# A nanobody interface on a *Calditrichota* STAS domain

The surface covered by this nanobody (VHH) consists of one face of a helix, the loop that follows it, and the end of another helix nearby. It mixes charged side chains with nonpolar patches and exposed backbone, and belongs to a STAS domain-containing protein from a *Calditrichota* bacterium.

Target sequence: MEFSYHQTGEVVQVKICGEVGQENIPELMKQMRLLLTKDFREVVFDLTEVPGITSAMIGKFLMFYKNTAARGIRMRIKGVNKGIYGYFQTLRINELFPVEP

Starting nanobody: QVQLVESGGGLVQAGGSLRLSCAASGSVSEIFFTGWYRQAPGKERELVAAIFSEDGETYYADSVKGRFTISRDNAKNTVYLQMNSLKPEDTAVYYCAAKLNTERIIYWGQGTQVTVSS

Predicted structure:
Amino acid sequence: MEFSYHQTGEVVQVKICGEVGQENIPELMKQMRLLLTKDFREVVFDLTEVPGITSAMIGKFLMFYKNTAARGIRMRIKGVNKGIYGYFQTLRINELFPVEP
Amino acid sequence: QVQLVESGGGLVQAGGSLRLSCAASGSVSEIFFTGWYRQAPGKERELVAAIFSEDGETYYADSVKGRFTISRDNAKNTVYLQMNSLKPEDTAVYYCAAKLNTERIIYWGQGTQVTVSS
Repeated sequence: MEFSYHQTGEVVQVKICGEVGQENIPELMKQMRLLLTKDFREVVFDLTEVPGITSAMIGKFLMFYKNTAARGIRMRIKGVNKGIYGYFQTLRINELFPVEP
Repeated sequence: QVQLVESGGGLVQAGGSLRLSCAASGSVSEIFFTGWYRQAPGKERELVAAIFSEDGETYYADSVKGRFTISRDNAKNTVYLQMNSLKPEDTAVYYCAAKLNTERIIYWGQGTQVTVSS
């Protein structure tokens, strides 16, 4: 798993690359915590290069959504493949924040 | 709301050490993180080190890893930045910063000048 970000104005773009499995959870959580130290109004996760995601990892995105929402920060996810998109729809996560293919 | 007061800045020769202190008051139990930022002339303010209140986890910018150490004294509500092996490029105004658990805004101290001469 590779994690990179770029901030333009009030928007942070976060790109995640590679398989996102159980062993990557500590690094993901660390990077998400570091994002919360920054001053921005919107975060966009780009999952274009993520082939699959586990339910544990989806849970971490939900926890992060809760933290951003508490601070008035908008969150969305883009670039998900069909499998991941369907998974988010089944769990109704797209009702909390935008999820786009 | 939180108030932050920095101390410990000054002039030091390259290779020397300084210790910065940041005393916090106000809603200190609500602090999500306390950190040190720096701003050199003509540059943007950058996060140098942070310590998270929940578990004491630390973060360091790559430019200071191995040279700077952030620590916290909870009894005094004070965060320290130990700066060793200082370089001229470490010259900047250093700001203590904190953010509360449910706020987007960052609370800033007034800053303390650190000058490293060659």

Residues are numbered sequentially along each chain, without an antibody numbering scheme. All structures and outcomes here are inferred from a predictive model, not measured.

Initially, the binder's CDR1 and CDR2 loops cover the first helix, with aromatic side chains against target R33, L34, L36 and T37 and acidic ones around R33. CDR3 reaches the following loop and target R71. Each variant is compared with the template, meaning the best design up to that point.

## The helix face and the flanks of CDR3

In this model, E30S appears to leave the binder no better or worse at binding the target. Neither glutamate nor serine at this CDR1 position makes a lasting target contact, which probably explains why the charge is dispensable. The template is unchanged.

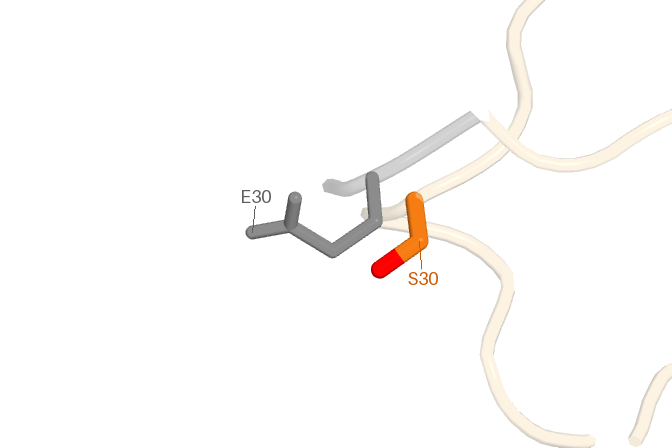
Binder mutation E30S, with no target residue near enough to draw; close-ups show the old side chain in gray, the new one in orange and target residues in blue. The close-ups each come from a single predicted structure, whose polar contacts are dashed; the description keeps to bonds found in a majority of the models.

If F33Y and E57Y are made together, binding is likely to be better. In CDR1, Y33 rests on target T37 as phenylalanine did. In CDR2, Y57 trades a salt bridge with target R33 for packing against K30 and R33, whose long aliphatic stems can accommodate a ring. Binder E54 also loses its bridge to R33, while Y59 gains contact with K30 and L100 gains a backbone hydrogen bond to target R71. The extra packing may outweigh the lost bridges, though neither mutation can be credited alone. This variant becomes the template.

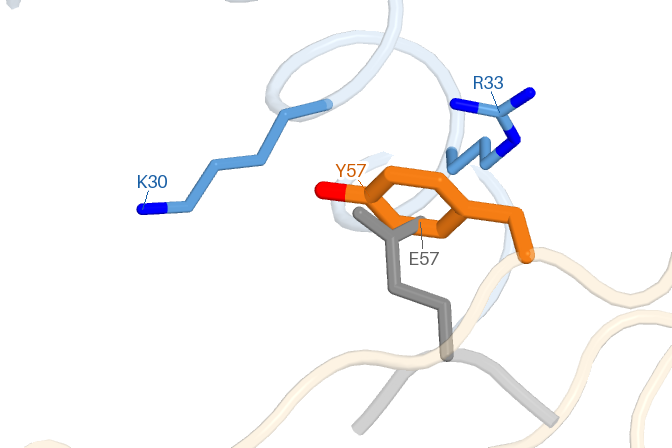
Binder mutation E57Y beside target K30 and R33.

The combination of E30D, Y33F and K99R hurts predicted binding and is dropped. Position 30 remains out of contact, and F33 still meets target T37. In CDR3, R99 keeps the lysine's hydrogen bonds to the backbone of target L36 and K38, but now lies against the similarly charged R71. Binder E103 loses its backbone hydrogen bond to that arginine. Repulsion is a plausible cause, although K99R is not isolated.

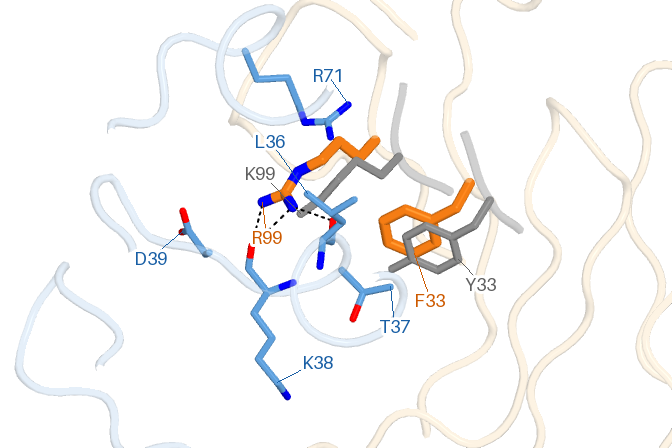
Binder mutations K99R and Y33F with target L36, T37, K38, D39 and R71.

With I105L in place, predicted binding stays level. Neither isomer at this CDR3 position touches the target consistently in this template, so moving the side-chain branch has little to act on. I105 is retained.

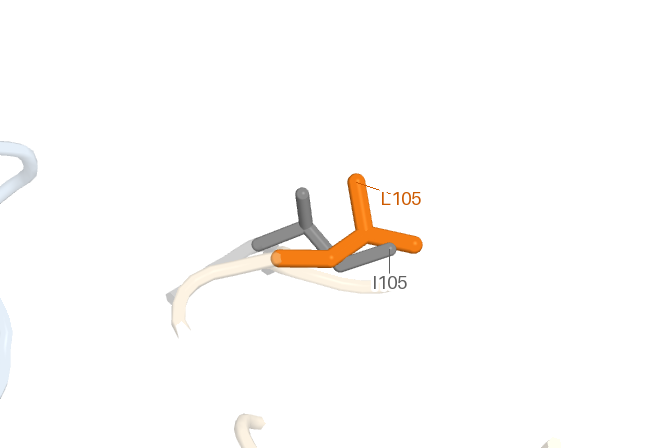
Binder mutation I105L, with no target residue close enough to appear.

## Around target K30, R33 and L34

In the model, Y59K appears to leave the binder far worse at binding. The CDR2 tyrosine lies across target K30 and L34, whereas the lysine variant cannot be placed on the target with confidence. Lysine removes a broad ring from a nonpolar patch and introduces positive charge near K30, and either could contribute. The template keeps Y59.

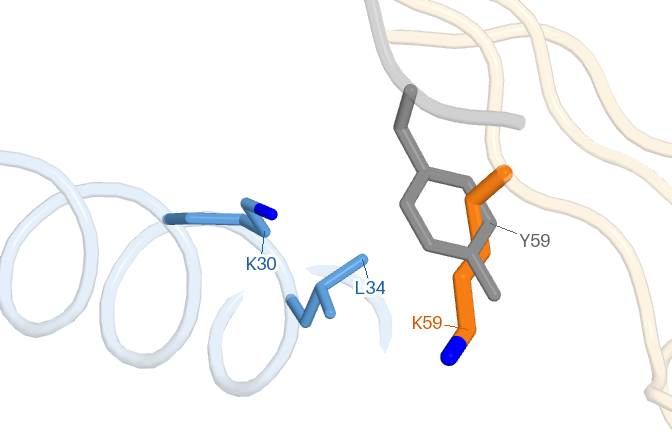
Binder mutation Y59K with target K30 and L34.

If E30S is made in the current template, binding is likely to be comparable. Position 30 again has no persistent partner on the target with either side chain, and the mutation is not adopted.

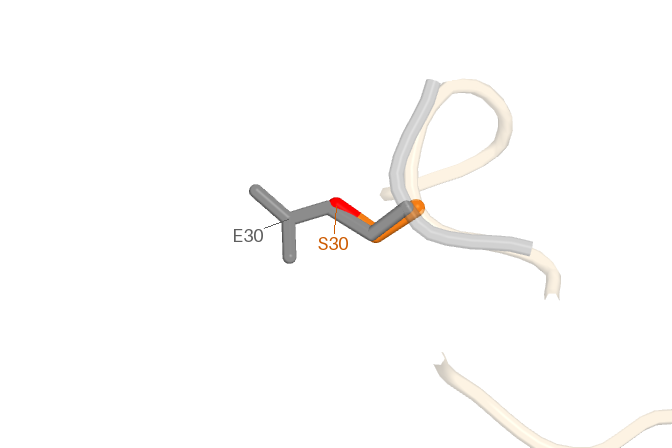
Binder mutation E30S, shown without target residues because none is close enough.

Pairing Y59T with N101D greatly hurts predicted binding. Threonine only grazes target K30 and L34, which the tyrosine covered. In CDR3, D101 keeps the backbone hydrogen bond to target R71 and adds a salt bridge with it, while binder E103 loses its own bond to R71. The new bridge does not rescue the pair, and the missing ring is the likelier liability given the result with Y59K. Both mutations are discarded.

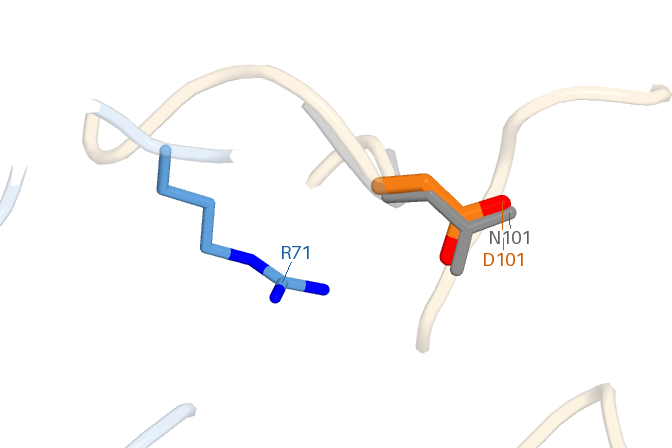
Binder mutation N101D beside target R71.

With E30S, Y57D and I106T in place, predicted binding rises. S30 remains away from the target. D57 replaces packing against target K30 and R33 with a salt bridge to R33, and binder E54 recovers its bridge too. In CDR3, where isoleucine only brushed target T37, T106 hydrogen-bonds to D39 through both backbone and side chain, and binder K99 gains a salt bridge to D39.

Some earlier gains disappear, including Y59's contact with K30 and L100's bond to R71. Better polar matching at R33 and D39 probably compensates, though the contributions cannot be separated. All three mutations enter the template.

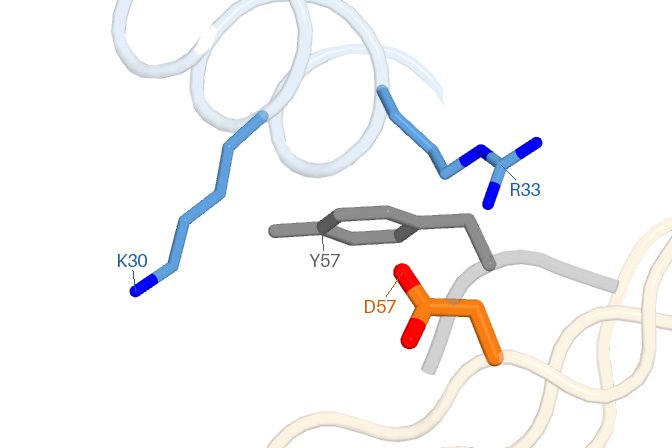
Binder mutation Y57D with target K30 and R33.

## The target's loops and the helix end at R71

Together, Y59V, T102D and R104L appear in the model to leave the binder much worse at binding. In the template, Y59 covers target L34, and T102 in CDR3 skims A70 and R71. Binder R104 forms a salt bridge with target E10 and lies along R41 and I73, despite sharing R41's charge. The variant has no reliable modelled placement, so its contacts cannot be read. Removing the ring and the arginine could each be costly, and the template stands.

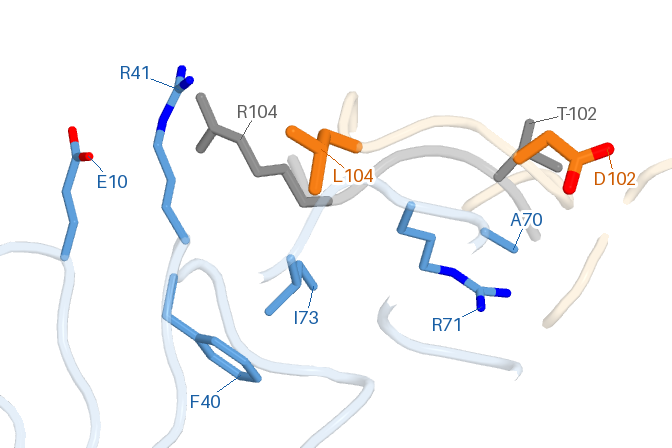
Binder mutations R104L and T102D with target E10, F40, R41, A70, R71 and I73.

If S53P, N101R and T106P are made, binding is likely to be far poorer. Position 53 in CDR2 makes no regular contact before or after, and R101 preserves the backbone bond to target R71. P106, with neither a hydroxyl nor a backbone NH, loses threonine's hydrogen bonds to target D39. Binder K99 also releases D39, and R104 switches to it from E10. This disruption may explain the result, as may proline's constraints on either loop. The variant is set aside.

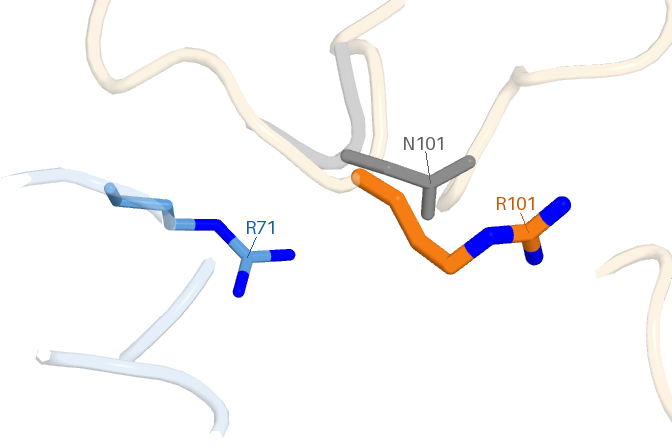
Binder mutation N101R next to target R71.

The D55S and T102Y pair severely hurts predicted binding and is not kept. Y102 settles against target A70, which threonine scarcely reached. In CDR2, however, S55 gives up the aspartate's salt bridge to target R33, and binder E54 loses its bridge as well. Binder K99 also loses a hydrogen bond to the backbone of target T37. The acidic cluster thus seems more valuable than the added packing, although the bulky tyrosine could itself be unfavorable.

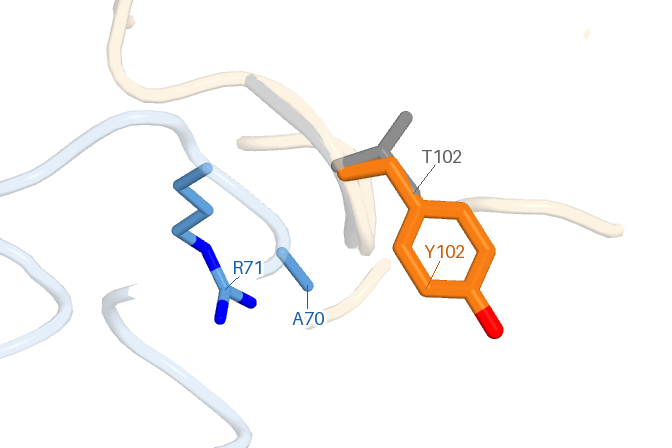
Binder mutation T102Y with target A70 and R71.

With Y59F and R104K in place, predicted binding falls. F59 still covers target L34 and also reaches K30. K104 stays against target R41 and I73 and hydrogen-bonds to the backbone of G72, but lacks the salt bridge to E10. Arginine's longer reach may matter here, though the loss of the tyrosine hydroxyl cannot be excluded as a cause. The template remains as it is.

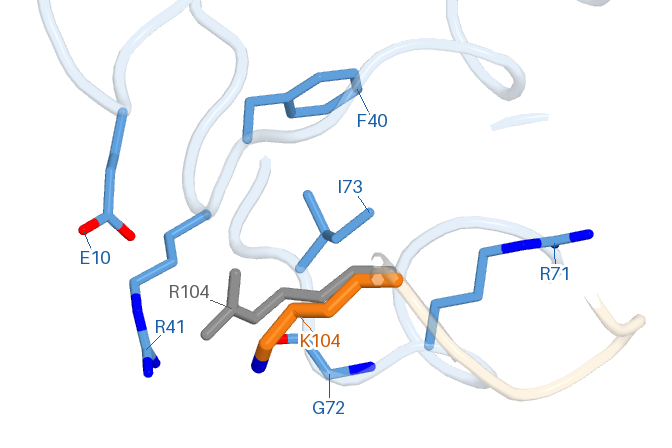
Binder mutation R104K among target E10, F40, R41, R71, G72 and I73.

In this model, F32P, Y59L and R104L appear to leave the binder far worse at binding. They remove a CDR1 ring from target L36, the CDR2 ring from L34, and the arginine that pairs with E10. No trustworthy arrangement of the complex emerges, so blame cannot be assigned, but the result fits the other variants lacking an aromatic residue at 59. None of these mutations is retained.

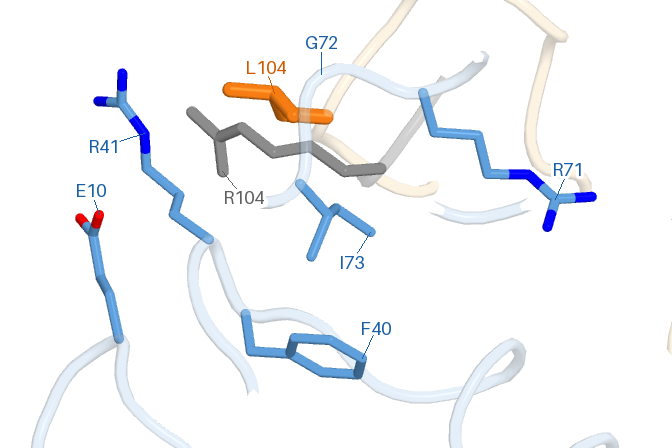
Binder mutation R104L with target E10, F40, R41, R71, G72 and I73.

## Around target T37 and D39

If I105L is made in the present template, binding is likely to be better. Isoleucine only grazes target D39, whereas leucine, which branches farther from the backbone, fits against it. The same mutation made no predicted difference earlier. A reasonable inference is that the intervening changes, perhaps neighboring T106, bring this part of CDR3 within reach of D39. L105 joins the template.

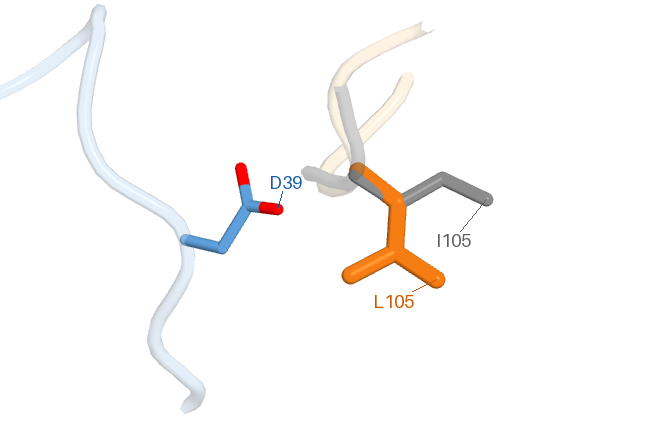
Binder mutation I105L beside target D39.

The set of Y33F, D57E and T106K is neutral for predicted binding and is not adopted. F33 maintains contact with target T37, and E57 maintains the bridge to R33. K106 keeps the backbone bond to target D39, replaces the hydroxyl's bond with a salt bridge and packing, and bonds to the backbone of T37. Binder K99 loses its bond to T37, and F32 its contact with R33, so gains and losses may cancel.

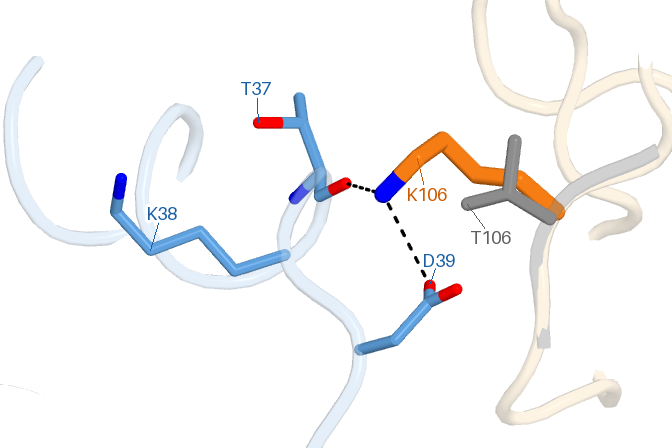
Binder mutation T106K with target T37, K38 and D39.

With R104Y and T106Y in place, predicted binding falls steeply. Y104 still lies against target F40, R41 and I73, and hydrogen-bonds to D39 and the F40 backbone, but loses the bridge to E10. Y106 rests on D39 and bonds to the T37 backbone, giving up threonine's bonds to D39. Binder K99 loses its links to T37 and D39, and E103 its link to R71. The rings apparently cannot replace this polar network, and both are rejected.

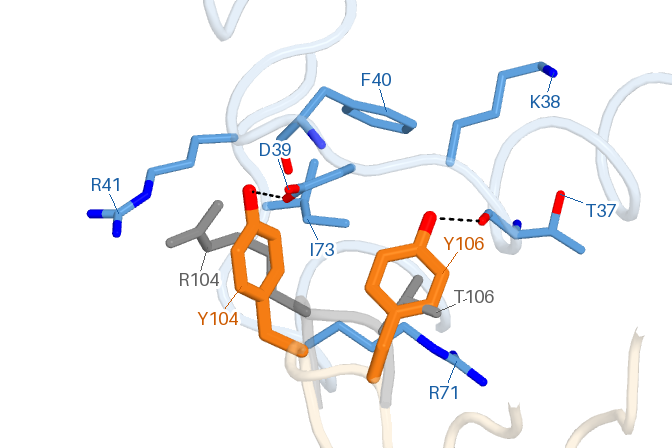
Binder mutations R104Y and T106Y with target T37, K38, D39, F40, R41, R71 and I73.

In the model, F32M with T106K appears to leave the binder worse at binding. M32 touches target L36 but, unlike phenylalanine, misses R33. K106 again bridges to target D39 and takes over K99's bond to the T37 backbone, this time without its own backbone bond to D39. Since T106K was tolerated in another combination, suspicion falls on the lost ring, though the cause is not isolated. The template is kept.

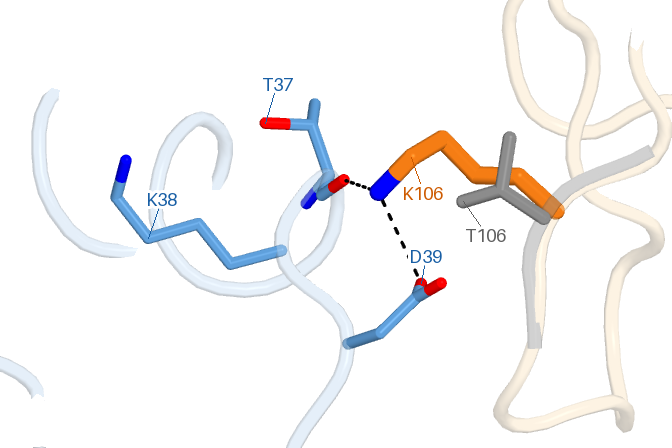
Binder mutation T106K near target T37, K38 and D39.

If D57M, L105M and T106M are made, binding is likely to be much poorer. M57 exchanges its salt bridge for packing against target K30 and R33, an exchange tolerated earlier with tyrosine. M105 leaves target D39, and M106 forfeits the hydrogen bonds to D39 and only brushes T37. Binder K99 and E103 lose their links to D39 and R71, respectively, while R104 shifts from E10 to D39. The disturbance of CDR3 is therefore the likelier cause, and the variant is dropped.

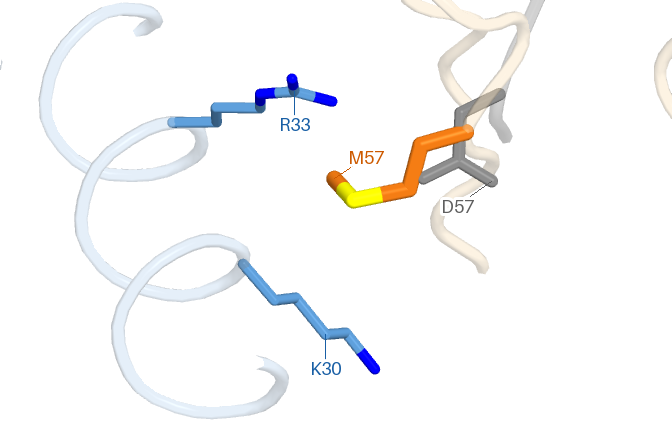
Binder mutation D57M with target K30 and R33.

## What the target asks of a binder

The best design differs from the start by E30S, F33Y, E57D, I105L and I106T. Its interface is modelled with confidence, and its predicted binding is far better than that of the starting nanobody.

Final nanobody: QVQLVESGGGLVQAGGSLRLSCAASGSVSSIFYTGWYRQAPGKERELVAAIFSEDGDTYYADSVKGRFTISRDNAKNTVYLQMNSLKPEDTAVYYCAAKLNTERLTYWGQGTQVTVSS

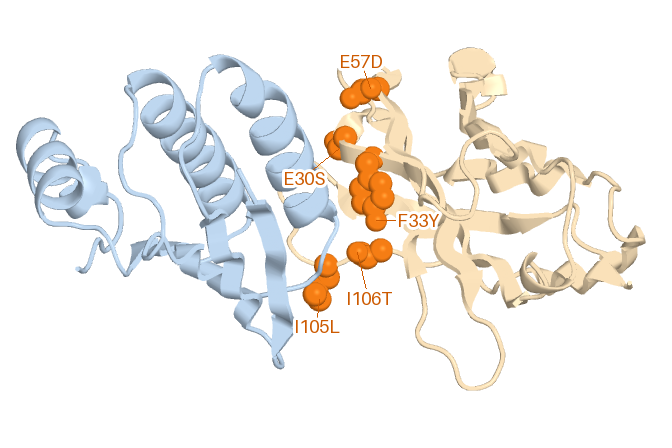
The final complex, with the target in pale blue, the binder in pale orange and side chains that differ from the start as orange spheres.

Along the first helix, the predictions favor aromatic cover: binder F32 over target R33 and L36, Y33 or F33 over T37, and above all Y59 over L34. F52 also covers R33 and T37 but is never varied. Target R33 is best met by acidic residues at binder 54, 55 and 57, with 57 open to alternatives. Position 30 appears to matter little.

In CDR3, they favor K99 for the target backbone from L36 to K38 and for the charge of D39, with leucine at 105 and a hydrogen-bond donor such as threonine at 106 also engaging D39. Arginine at 104 reaches target E10 while lying along F40, R41 and I73, and the backbone at 101 and 103 holds R71.

The predictions argue most firmly against a nonaromatic residue at 59. On evidence from combined mutations, they also disfavor removing D55 or R104, placing arginine at 99 beside target R71, and putting proline, methionine or tyrosine at 106. New contacts on this surface seem to help only when the polar network around D39 survives.